# Side-chain choices in a minibinder for an ABC transporter protein

The target is an ABC transporter ATP-binding protein from Lactobacillaceae, or possibly one domain of it. The site is a largely hydrophobic patch, mostly helices and loops, with several charged residues.

Target sequence: MQIQQVSYTFPHAKQPFFDQLSFELPEQQVNFLIGQNGSGKTTLADILVGLRPCQGTLTPKLTAIYLSQHLPMLASVRVSDVAQLILGIEYGQIKVALAQLTSRLDAPTLAFLTPLWHHRYHDLSGGQQKLVQLVLFLQLDRELVVLDEPTAFIDREHVGILVNVIQAHPERTYLMITHDVRDVRAFSKYQVLWLADHKIKASLTRADFEAQAVTAPFLQAFQQD

Starting minibinder, 63 residues: GKTKEQVLEEILSLPPQISPSPAFIEVMRLLEKFGEETGSEELLRELMREARREVIEKYKPYR

Co-folded model of the target and the binder:
């Protein structure tokens, strides 16, 4: 995806927040968006998924989903009830059985999901609730998937499940907002985008990132965790 | 509180988006409130089934 001359001004602001921002979002891989709070990561994500009108161009137009840090769920119903709501509409089916997901999900993800399928959300831990919802929404067919700190409040045992679900769809383009270098290191193919001063300061290949080819205090601090 | 039919009508008045959007968040809020007010998981599942049946029937030519 090419982002070309994108400008955005918040309602009632006198100055543009993004001013002719240009960069590339490589397709069919994971792209990490890193930067300090207030650098504009969420605003950029909103623009990329079409939630905020802007000047400039985004080429090509991709179907998109934005998975925010806090996902909607129904505490009083079962995982299967929410799965049927989300996937039933997507697949055009009134009923969606767990068996229909066996061809889409790997064995560790099925082992995680199967014992939870008939449990109510209020019976799940907060980390289980989040991971279940991520797995379900990631079964939607979208070309661009934006993930806002998806591993926050998920224990390390379950982060591998999320990584596997993402990797099962190499045809998708991902943007992952993260403050945790362990999220970056969990993937074998990626690019890192450093957002600072409302601009893309660096676009690092995996090789550049791992070699620490760009020296900056922010990148050094991010990489030392 | 609201009947199942009233809540269904409100749900169907919203854009049929299944991504985490303001419309989908409102759908989830309406469903949870109905379940709390009725105290009936069975009625809530029935409402959820009816809602997705109506969306599937109405929008099947698009997806």
């Amino acid at each position: 995806m090419q982002i070309q001359q994108v400008s955005y001004t918040f309602p009632h602001a006198k100055q543009p927040f993004f001013d002719q921002l240009s960069f590339e979002l490589p397709e069919q891989q994971v792209n990490f968006l890193i930067g300090q709070n207030g650098s504009g990561k969420t605003t950029l994500a909103d623009i990329l998924v079409g939630l905020r009108p802007c000047q400039g161009t985004l080429t090509p137009k991709l179907t998109a989903i934005y998975l925010s840090q806090h996902l909607p769920m129904l505490a009083s119903v079962r995982v299967s009830d929410v799965a049927q709501l989300i996937l039933g509409i997507e697949y055009g089916q009134i009923k969606v059985a767990l068996a229909q997901l066996t061809s889409r999900l790997d064995a560790p993800t099925l082992a995680f999901l199967t014992p939870l399928w008939h449990h109510r959300y209020h019976d799940l831990s907060g980390g289980q609730q989040k991971l279940v919802q991520l797995v379900l929404f990631l079964q939607l067919d979208r070309e661009l998937v934006v993930l806002d700190e998806p591993t926050a409040f998920i224990d390390r045992e379950h982060v591998g499940i999320l990584v596997n679900v993402i990797q099962a769809h190499p045809e998708r383009t991902y943007l992952m907002i993260t403050h945790d270098v362990r999220d970056v290191r969990a993937f074998s193919k990626y690019q890192v985008l450093w957002l600072a001063d409302h601009k893309i300061k660096a676009s690092l290949t995996r090789a550049d990132f791992e070699a620490q080819a760009v020296t900056a205090p922010f990148l050094q601090a991010f990489q030392q965790d | 509180g609201k009947t199942k039919e009233q809540v269904l009508e409100e749900i169907l008045s919203l854009p049929p988006q299944i991504s985490p959007s303001p419309a989908f968040i409102e759908v989830m809020r309406l469903l949870e409130k109905f379940g709390e007010e009725t105290g009936s998981e069975e009625l809530l599942r029935e409402l959820m089934r009816e809602a997705r049946r109506e969306v599937i029937e109405k929008y099947k030519p698009y997806r």

All structures and binding changes here are computed predictions, not laboratory measurements. Each design makes substitutions in the current lead, the best binder so far, and is compared with it.

## 1. Positions 24 and 27

What follows from changing phenylalanine 24 to leucine and valine 27 to methionine, both in helix 2?

The calculation favors this design, which becomes the current lead. Valine has no stable contact, whereas the longer methionine reaches target Leu85 and Ile89. Binder residue 24 trades target Pro72 and Phe137 for Ile89 and Leu140, the pose shifts, and binder Ile18 loses its contacts. The new hydrophobic packing may explain the gain, but neither substitution can be credited alone.

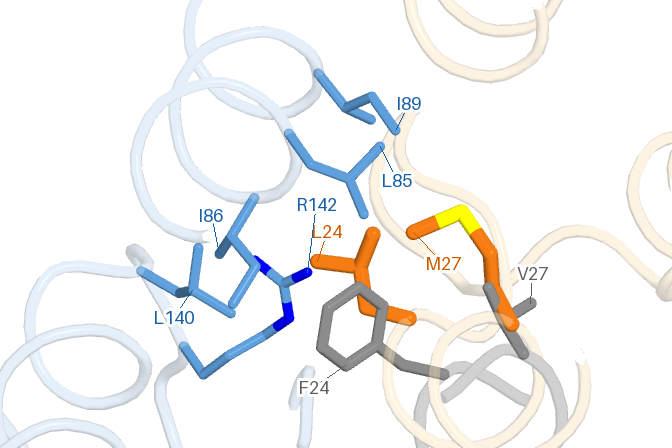
Phenylalanine 24 to leucine and valine 27 to methionine (old gray, new orange), with target Leu85, Ile89 and Leu140 (blue). Here and below, any dashes link polar atoms that lie close in one sampled model; the text follows the consensus of the predictions, so the two can differ.

## 2. Positions 19 and 32

How does the binder fare with serine 19 to lysine in a loop and glutamate 32 to valine in helix 2?

It is strongly disfavored. In the current lead, Ser19 only grazes the target, while Glu32 lies against target Pro72 and hydrogen-bonds to the Met73 backbone. The variant cannot be placed reliably, so its contacts offer no explanation.

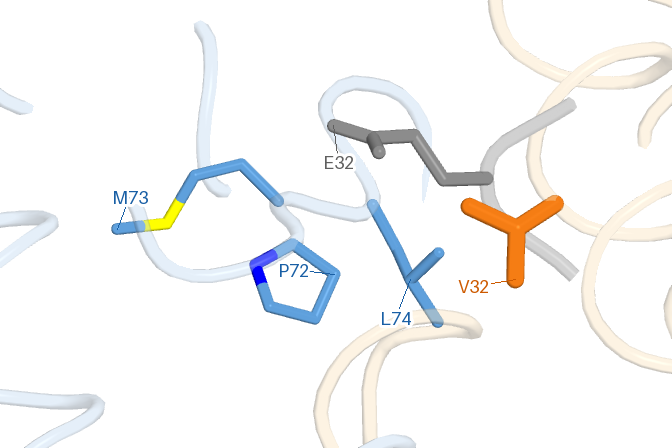
Glutamate 32 to valine, overlaid on the earlier pose, with target Pro72, Met73 and Leu74.

## 3. Positions 21, 53 and 55

What about serine 21 to leucine in a loop, with arginine 53 to tryptophan and valine 55 to isoleucine in helix 3?

The calculation is indifferent, and the current lead stays. Binder Leu21 rests on target Glu90, which serine only brushes, while positions 53 and 55 keep their target partners, Ile94 and Ile89. Contacts lost by binder Arg52 and Ile56 may offset any gain.

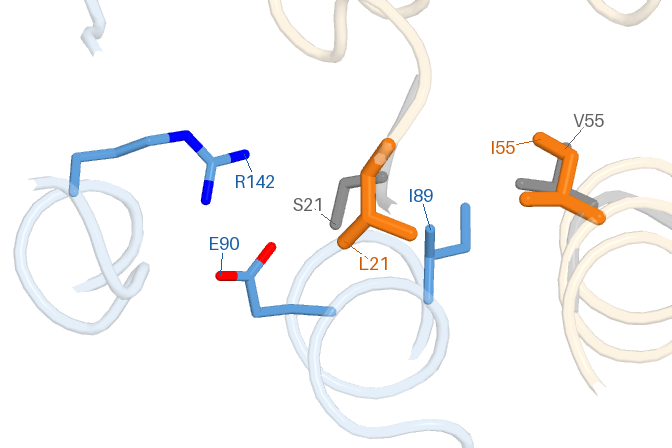
Serine 21 to leucine and valine 55 to isoleucine, with target Ile89, Glu90 and Arg142.

## 4. Positions 28, 30 and 32

How does helix 2 take methionine 28 to leucine, leucine 30 to lysine and glutamate 32 to glutamine?

The design is neither favored nor disfavored. Binder Leu28 keeps methionine's contacts except target Leu74, which binder Gln32 picks up while retaining the backbone hydrogen bond. Position 30 stays off the interface, so much the same surface is covered.

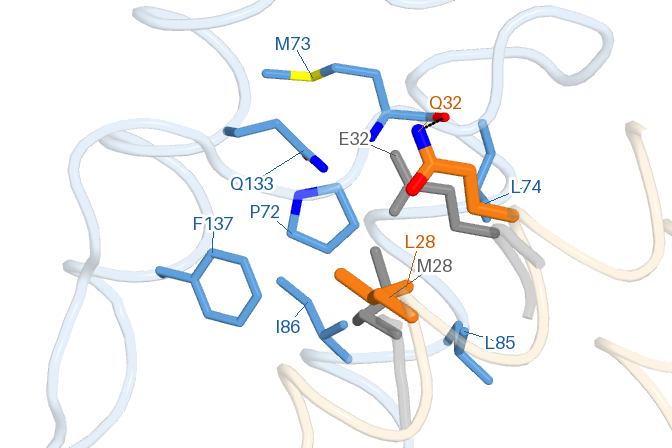
Methionine 28 to leucine and glutamate 32 to glutamine, with target Pro72, Leu74, Ile86 and Phe137.

## 5. Positions 32 and 63

What if glutamate 32 to glutamine is paired with arginine 63 to leucine at the C-terminus?

The calculation shows no real preference. Glutamine preserves the contact with target Pro72 and a hydrogen bond to the Met73 backbone, suggesting that the negative charge is dispensable. Binder residue 63 leaves target Gly92 and merely skims Ile89.

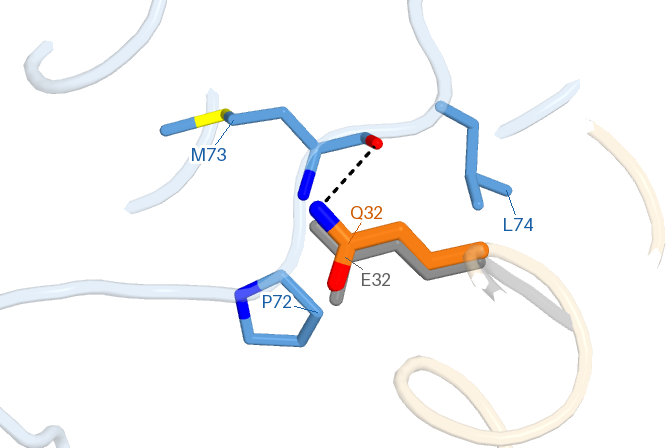
Glutamate 32 to glutamine, with target Pro72, Met73 and Leu74.

## 6. Positions 21, 32 and 52

What comes of serine 21 to isoleucine, glutamate 32 to phenylalanine and, in helix 3, arginine 52 to leucine?

This combination is disfavored. Binder Ile21 meets target Glu90, and binder Phe32 spreads over target Pro72, Met73, Leu74 and Val77 without glutamate's hydrogen bond. Leucine at 52 still packs, but cannot make arginine's hydrogen bonds to target Gln84 and the Ile94 backbone. These losses may outweigh the added packing.

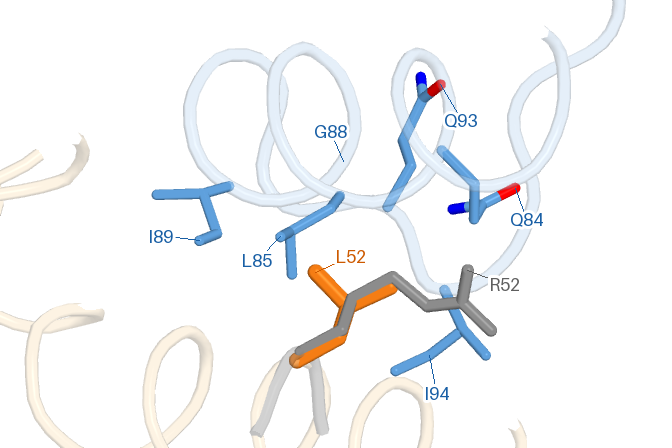
Arginine 52 to leucine, with target Gln84, Gly88, Ile89 and Ile94.

## 7. Positions 24, 41 and 56

How does leucine 24 to phenylalanine perform alongside glutamate 41 to glutamine and isoleucine 56 to tyrosine in helix 3?

The calculation disfavors it heavily. Neutral glutamine gives up the salt bridge to target Arg120, though it bonds to the Ser76 backbone. Tyrosine keeps target Ile89 and Gly92 but loses Gly88, Gln93 and Ile94, perhaps because its ring fits poorly. The pose shifts, and binder residue 24 swaps target Ile89 and Leu140 for Phe137. Any of these changes could contribute.

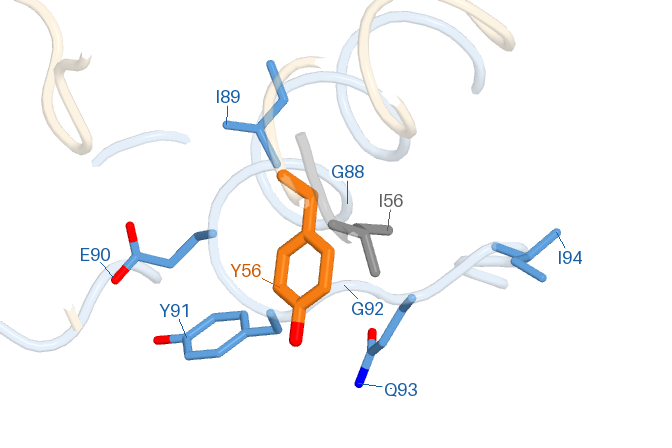
Isoleucine 56 to tyrosine, with target Gly88 through Ile94.

## 8. Position 20

What does proline 20 to glycine do in the loop before helix 2?

It is favored by the calculation and carried into the current lead. Neither residue touches the target consistently, so direct contacts do not explain the gain. Glycine permits backbone angles that proline forbids, which may let the loop settle more easily.

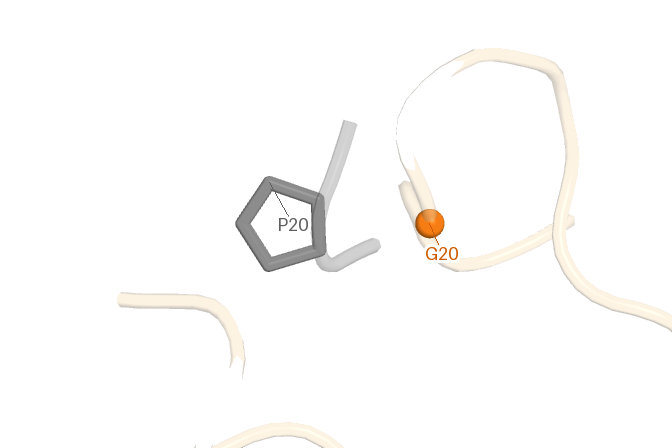
Proline 20 to glycine, with no target residue near enough to draw.

## 9. Positions 31 and 52

What is the effect of leucine 31 to arginine in helix 2, together with arginine 52 to phenylalanine?

The pair is strongly disfavored, and no dependable pose emerges. The current lead's Leu31 sits on target Leu74, probably a poor setting for a charge. Phenylalanine also cannot replace arginine's hydrogen bond to the backbone of target Ile94. Either or both could be responsible.

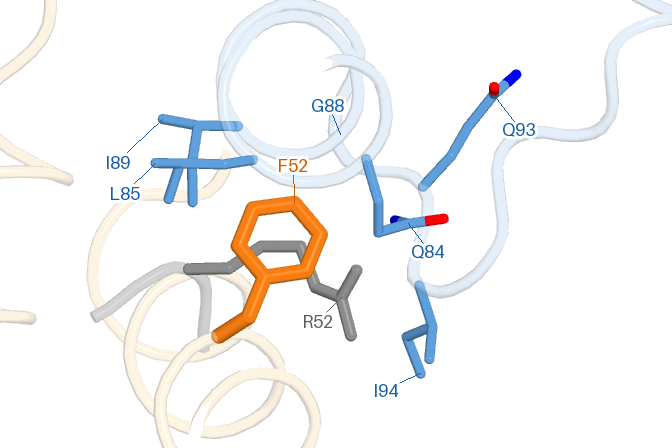
Arginine 52 to phenylalanine, with target Gln84, Leu85, Ile89 and Ile94.

## 10. Positions 25 and 32

What happens when helix 2 carries isoleucine 25 to valine and glutamate 32 to aspartate?

The calculation rates this level with the current lead. Valine still reaches target Ile65 and Phe137, and aspartate hydrogen-bonds to the backbone of target Leu74 instead of Met73. The shorter side chains appear to do similar work.

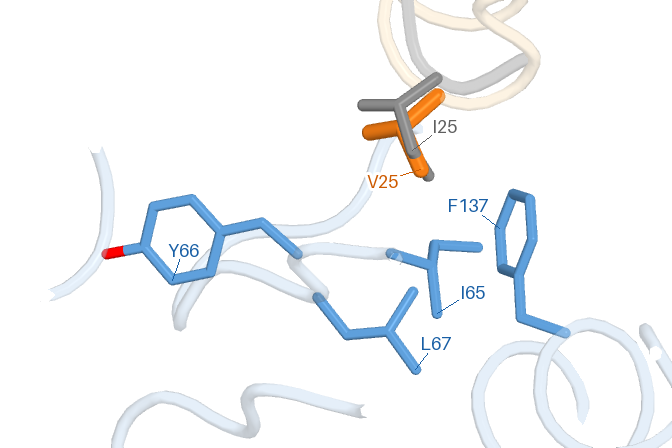
Isoleucine 25 to valine, with target Ile65 and Phe137.

## 11. Position 59

How does tyrosine 59 to leucine, late in helix 3, compare?

It is neither favored nor disfavored. Tyrosine has no lasting contact and leucine only brushes target Ile89, consistent with a position at the edge of the interface.

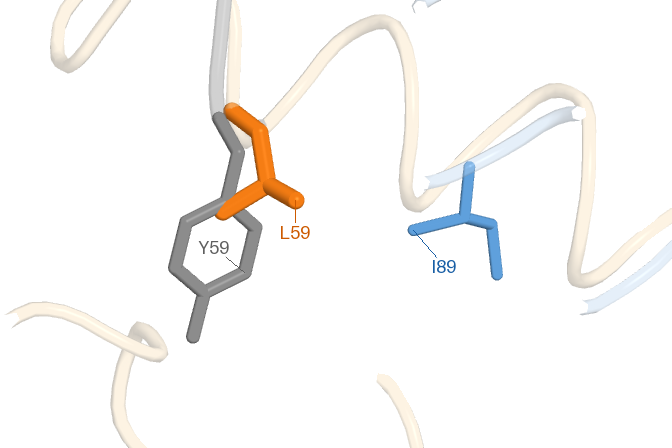
Tyrosine 59 to leucine, with target Ile89.

## 12. Positions 17, 24 and 32

What results from glutamine 17 to alanine in a loop, leucine 24 to phenylalanine and glutamate 32 to leucine?

The calculation favors the design, making it the current lead. Binder Phe24 gives up target Leu140 but nestles among Leu85, Ile86, Ile89 and Phe137, a hydrophobic setting suited to a ring. Binder Leu32 exchanges glutamate's contacts for nonpolar packing against target Leu74. Position 17 stays marginal, while nearby binder Ser19 gains hydrogen bonds to the backbone of target Ile86 and Glu90. The credit cannot be divided, and phenylalanine's presence in design 7 suggests that its value depends on context.

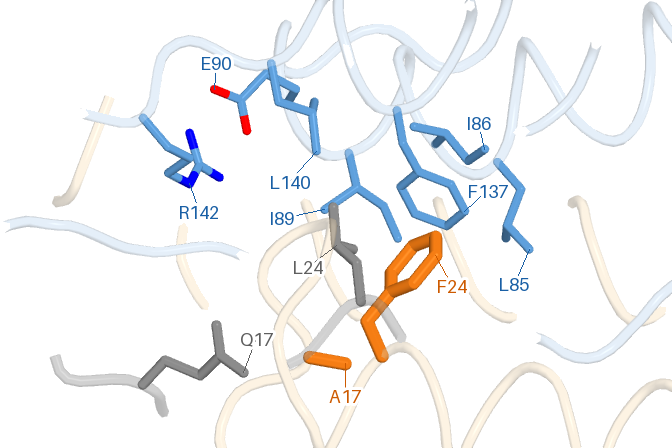
Leucine 24 to phenylalanine and glutamine 17 to alanine, with target Leu85, Ile86, Ile89 and Phe137.

## 13. Positions 52 and 56

Where do arginine 52 to phenylalanine and isoleucine 56 to histidine leave the binder?

It is disfavored by a wide margin. Phenylalanine touches target Gly88, Ile89 and Ile94 but loses the backbone hydrogen bond. Histidine retains only target Gly92, dropping Ile89 and Gln93. Designs 6 and 9 also suggest that binder Arg52 matters, though none of these replaces it alone.

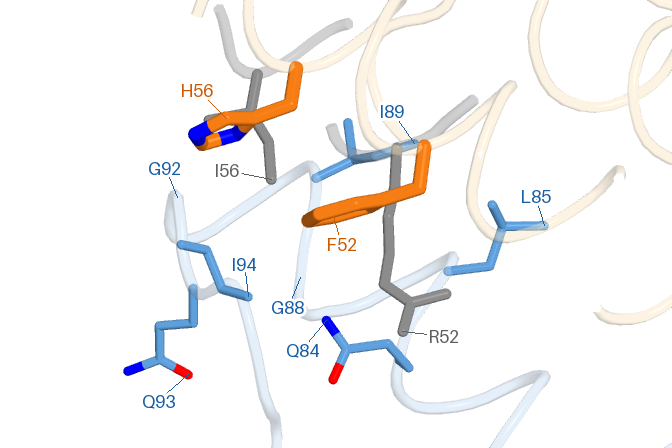
Arginine 52 to phenylalanine and isoleucine 56 to histidine, with target Ile89, Gly92 and Ile94.

## 14. Positions 19 and 63

What about serine 19 to lysine with arginine 63 to tyrosine?

The calculation disfavors them. Lysine loses serine's hydrogen bonds and its contact with target Leu140, and only grazes Thr63 and Arg142. Tyrosine engages target Ile89, Tyr91 and Gly92 where arginine has no regular partner, but apparently cannot compensate. A small hydroxyl side chain seems to suit position 19.

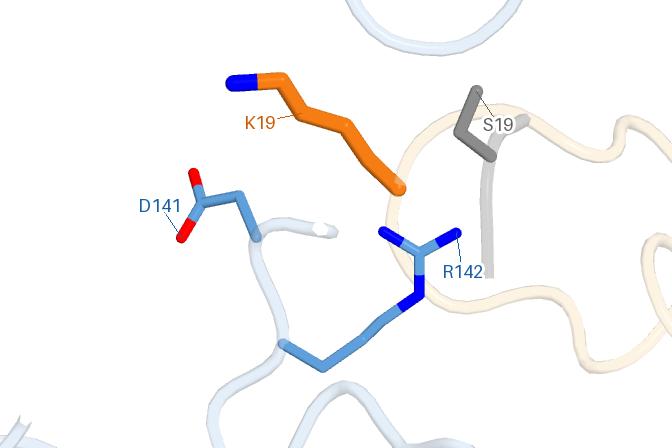
Serine 19 to lysine, with target Asp141 and Arg142.

## 15. Position 63

How does arginine 63 to asparagine fare alone?

The calculation finds essentially no difference. Arginine has no persistent contact and asparagine scarcely reaches target Ile89, so neither seems to contribute much.

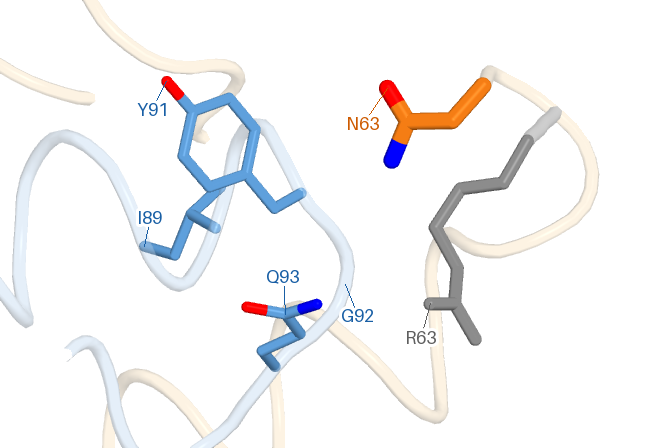
Arginine 63 to asparagine, with target Ile89, Tyr91, Gly92 and Gln93.

## What this target wants from a binder

Design 12 is the best overall, strongly favored over the start by the calculation. It carries glutamine 17 to alanine, proline 20 to glycine, valine 27 to methionine and glutamate 32 to leucine, with phenylalanine restored at 24.

Final sequence: GKTKEQVLEEILSLPPAISGSPAFIEMMRLLLKFGEETGSEELLRELMREARREVIEKYKPYR

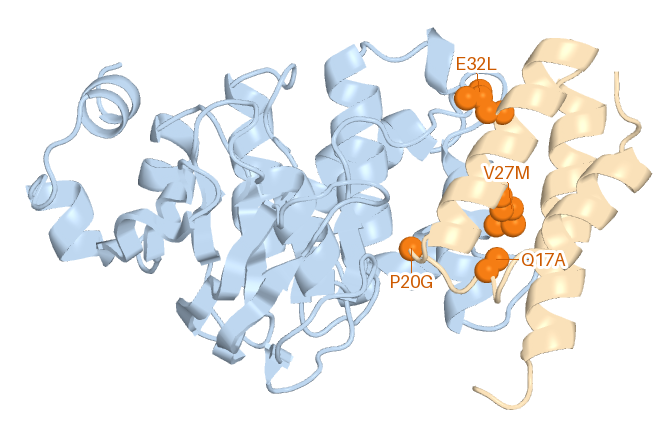
The final complex, with the target pale blue, the binder pale orange and side chains that differ from the start as orange spheres.

The predictions favor a hydrophobic face on helix 2. Binder Phe24, Ile25, Met27, Met28, Leu31 and Leu32 together cover target Pro72, Leu74, Leu85, Ile86, Ile89 and Phe137, although position 32 also tolerates polar residues that bond to the backbone. In the preceding loop, they favor flexible Gly20 and small, hydrogen-bonding Ser19.

On helix 3, binder Leu44, Met48, Val55 and Ile56 extend the nonpolar packing, supported by polar contacts. Binder Glu41 pairs with target Arg78 and Arg120, binder Arg45 pairs with target Asp81, and binder Arg52 bonds to the backbone of target Ile94.

The predictions argue against nonpolar replacements at 52, rings at 56, and positive charges at 19 or 31, and they suggest caution with valine or phenylalanine at 32 and glutamine at 41. Each of these warnings rests on combined substitutions, so the individual causes remain inferences.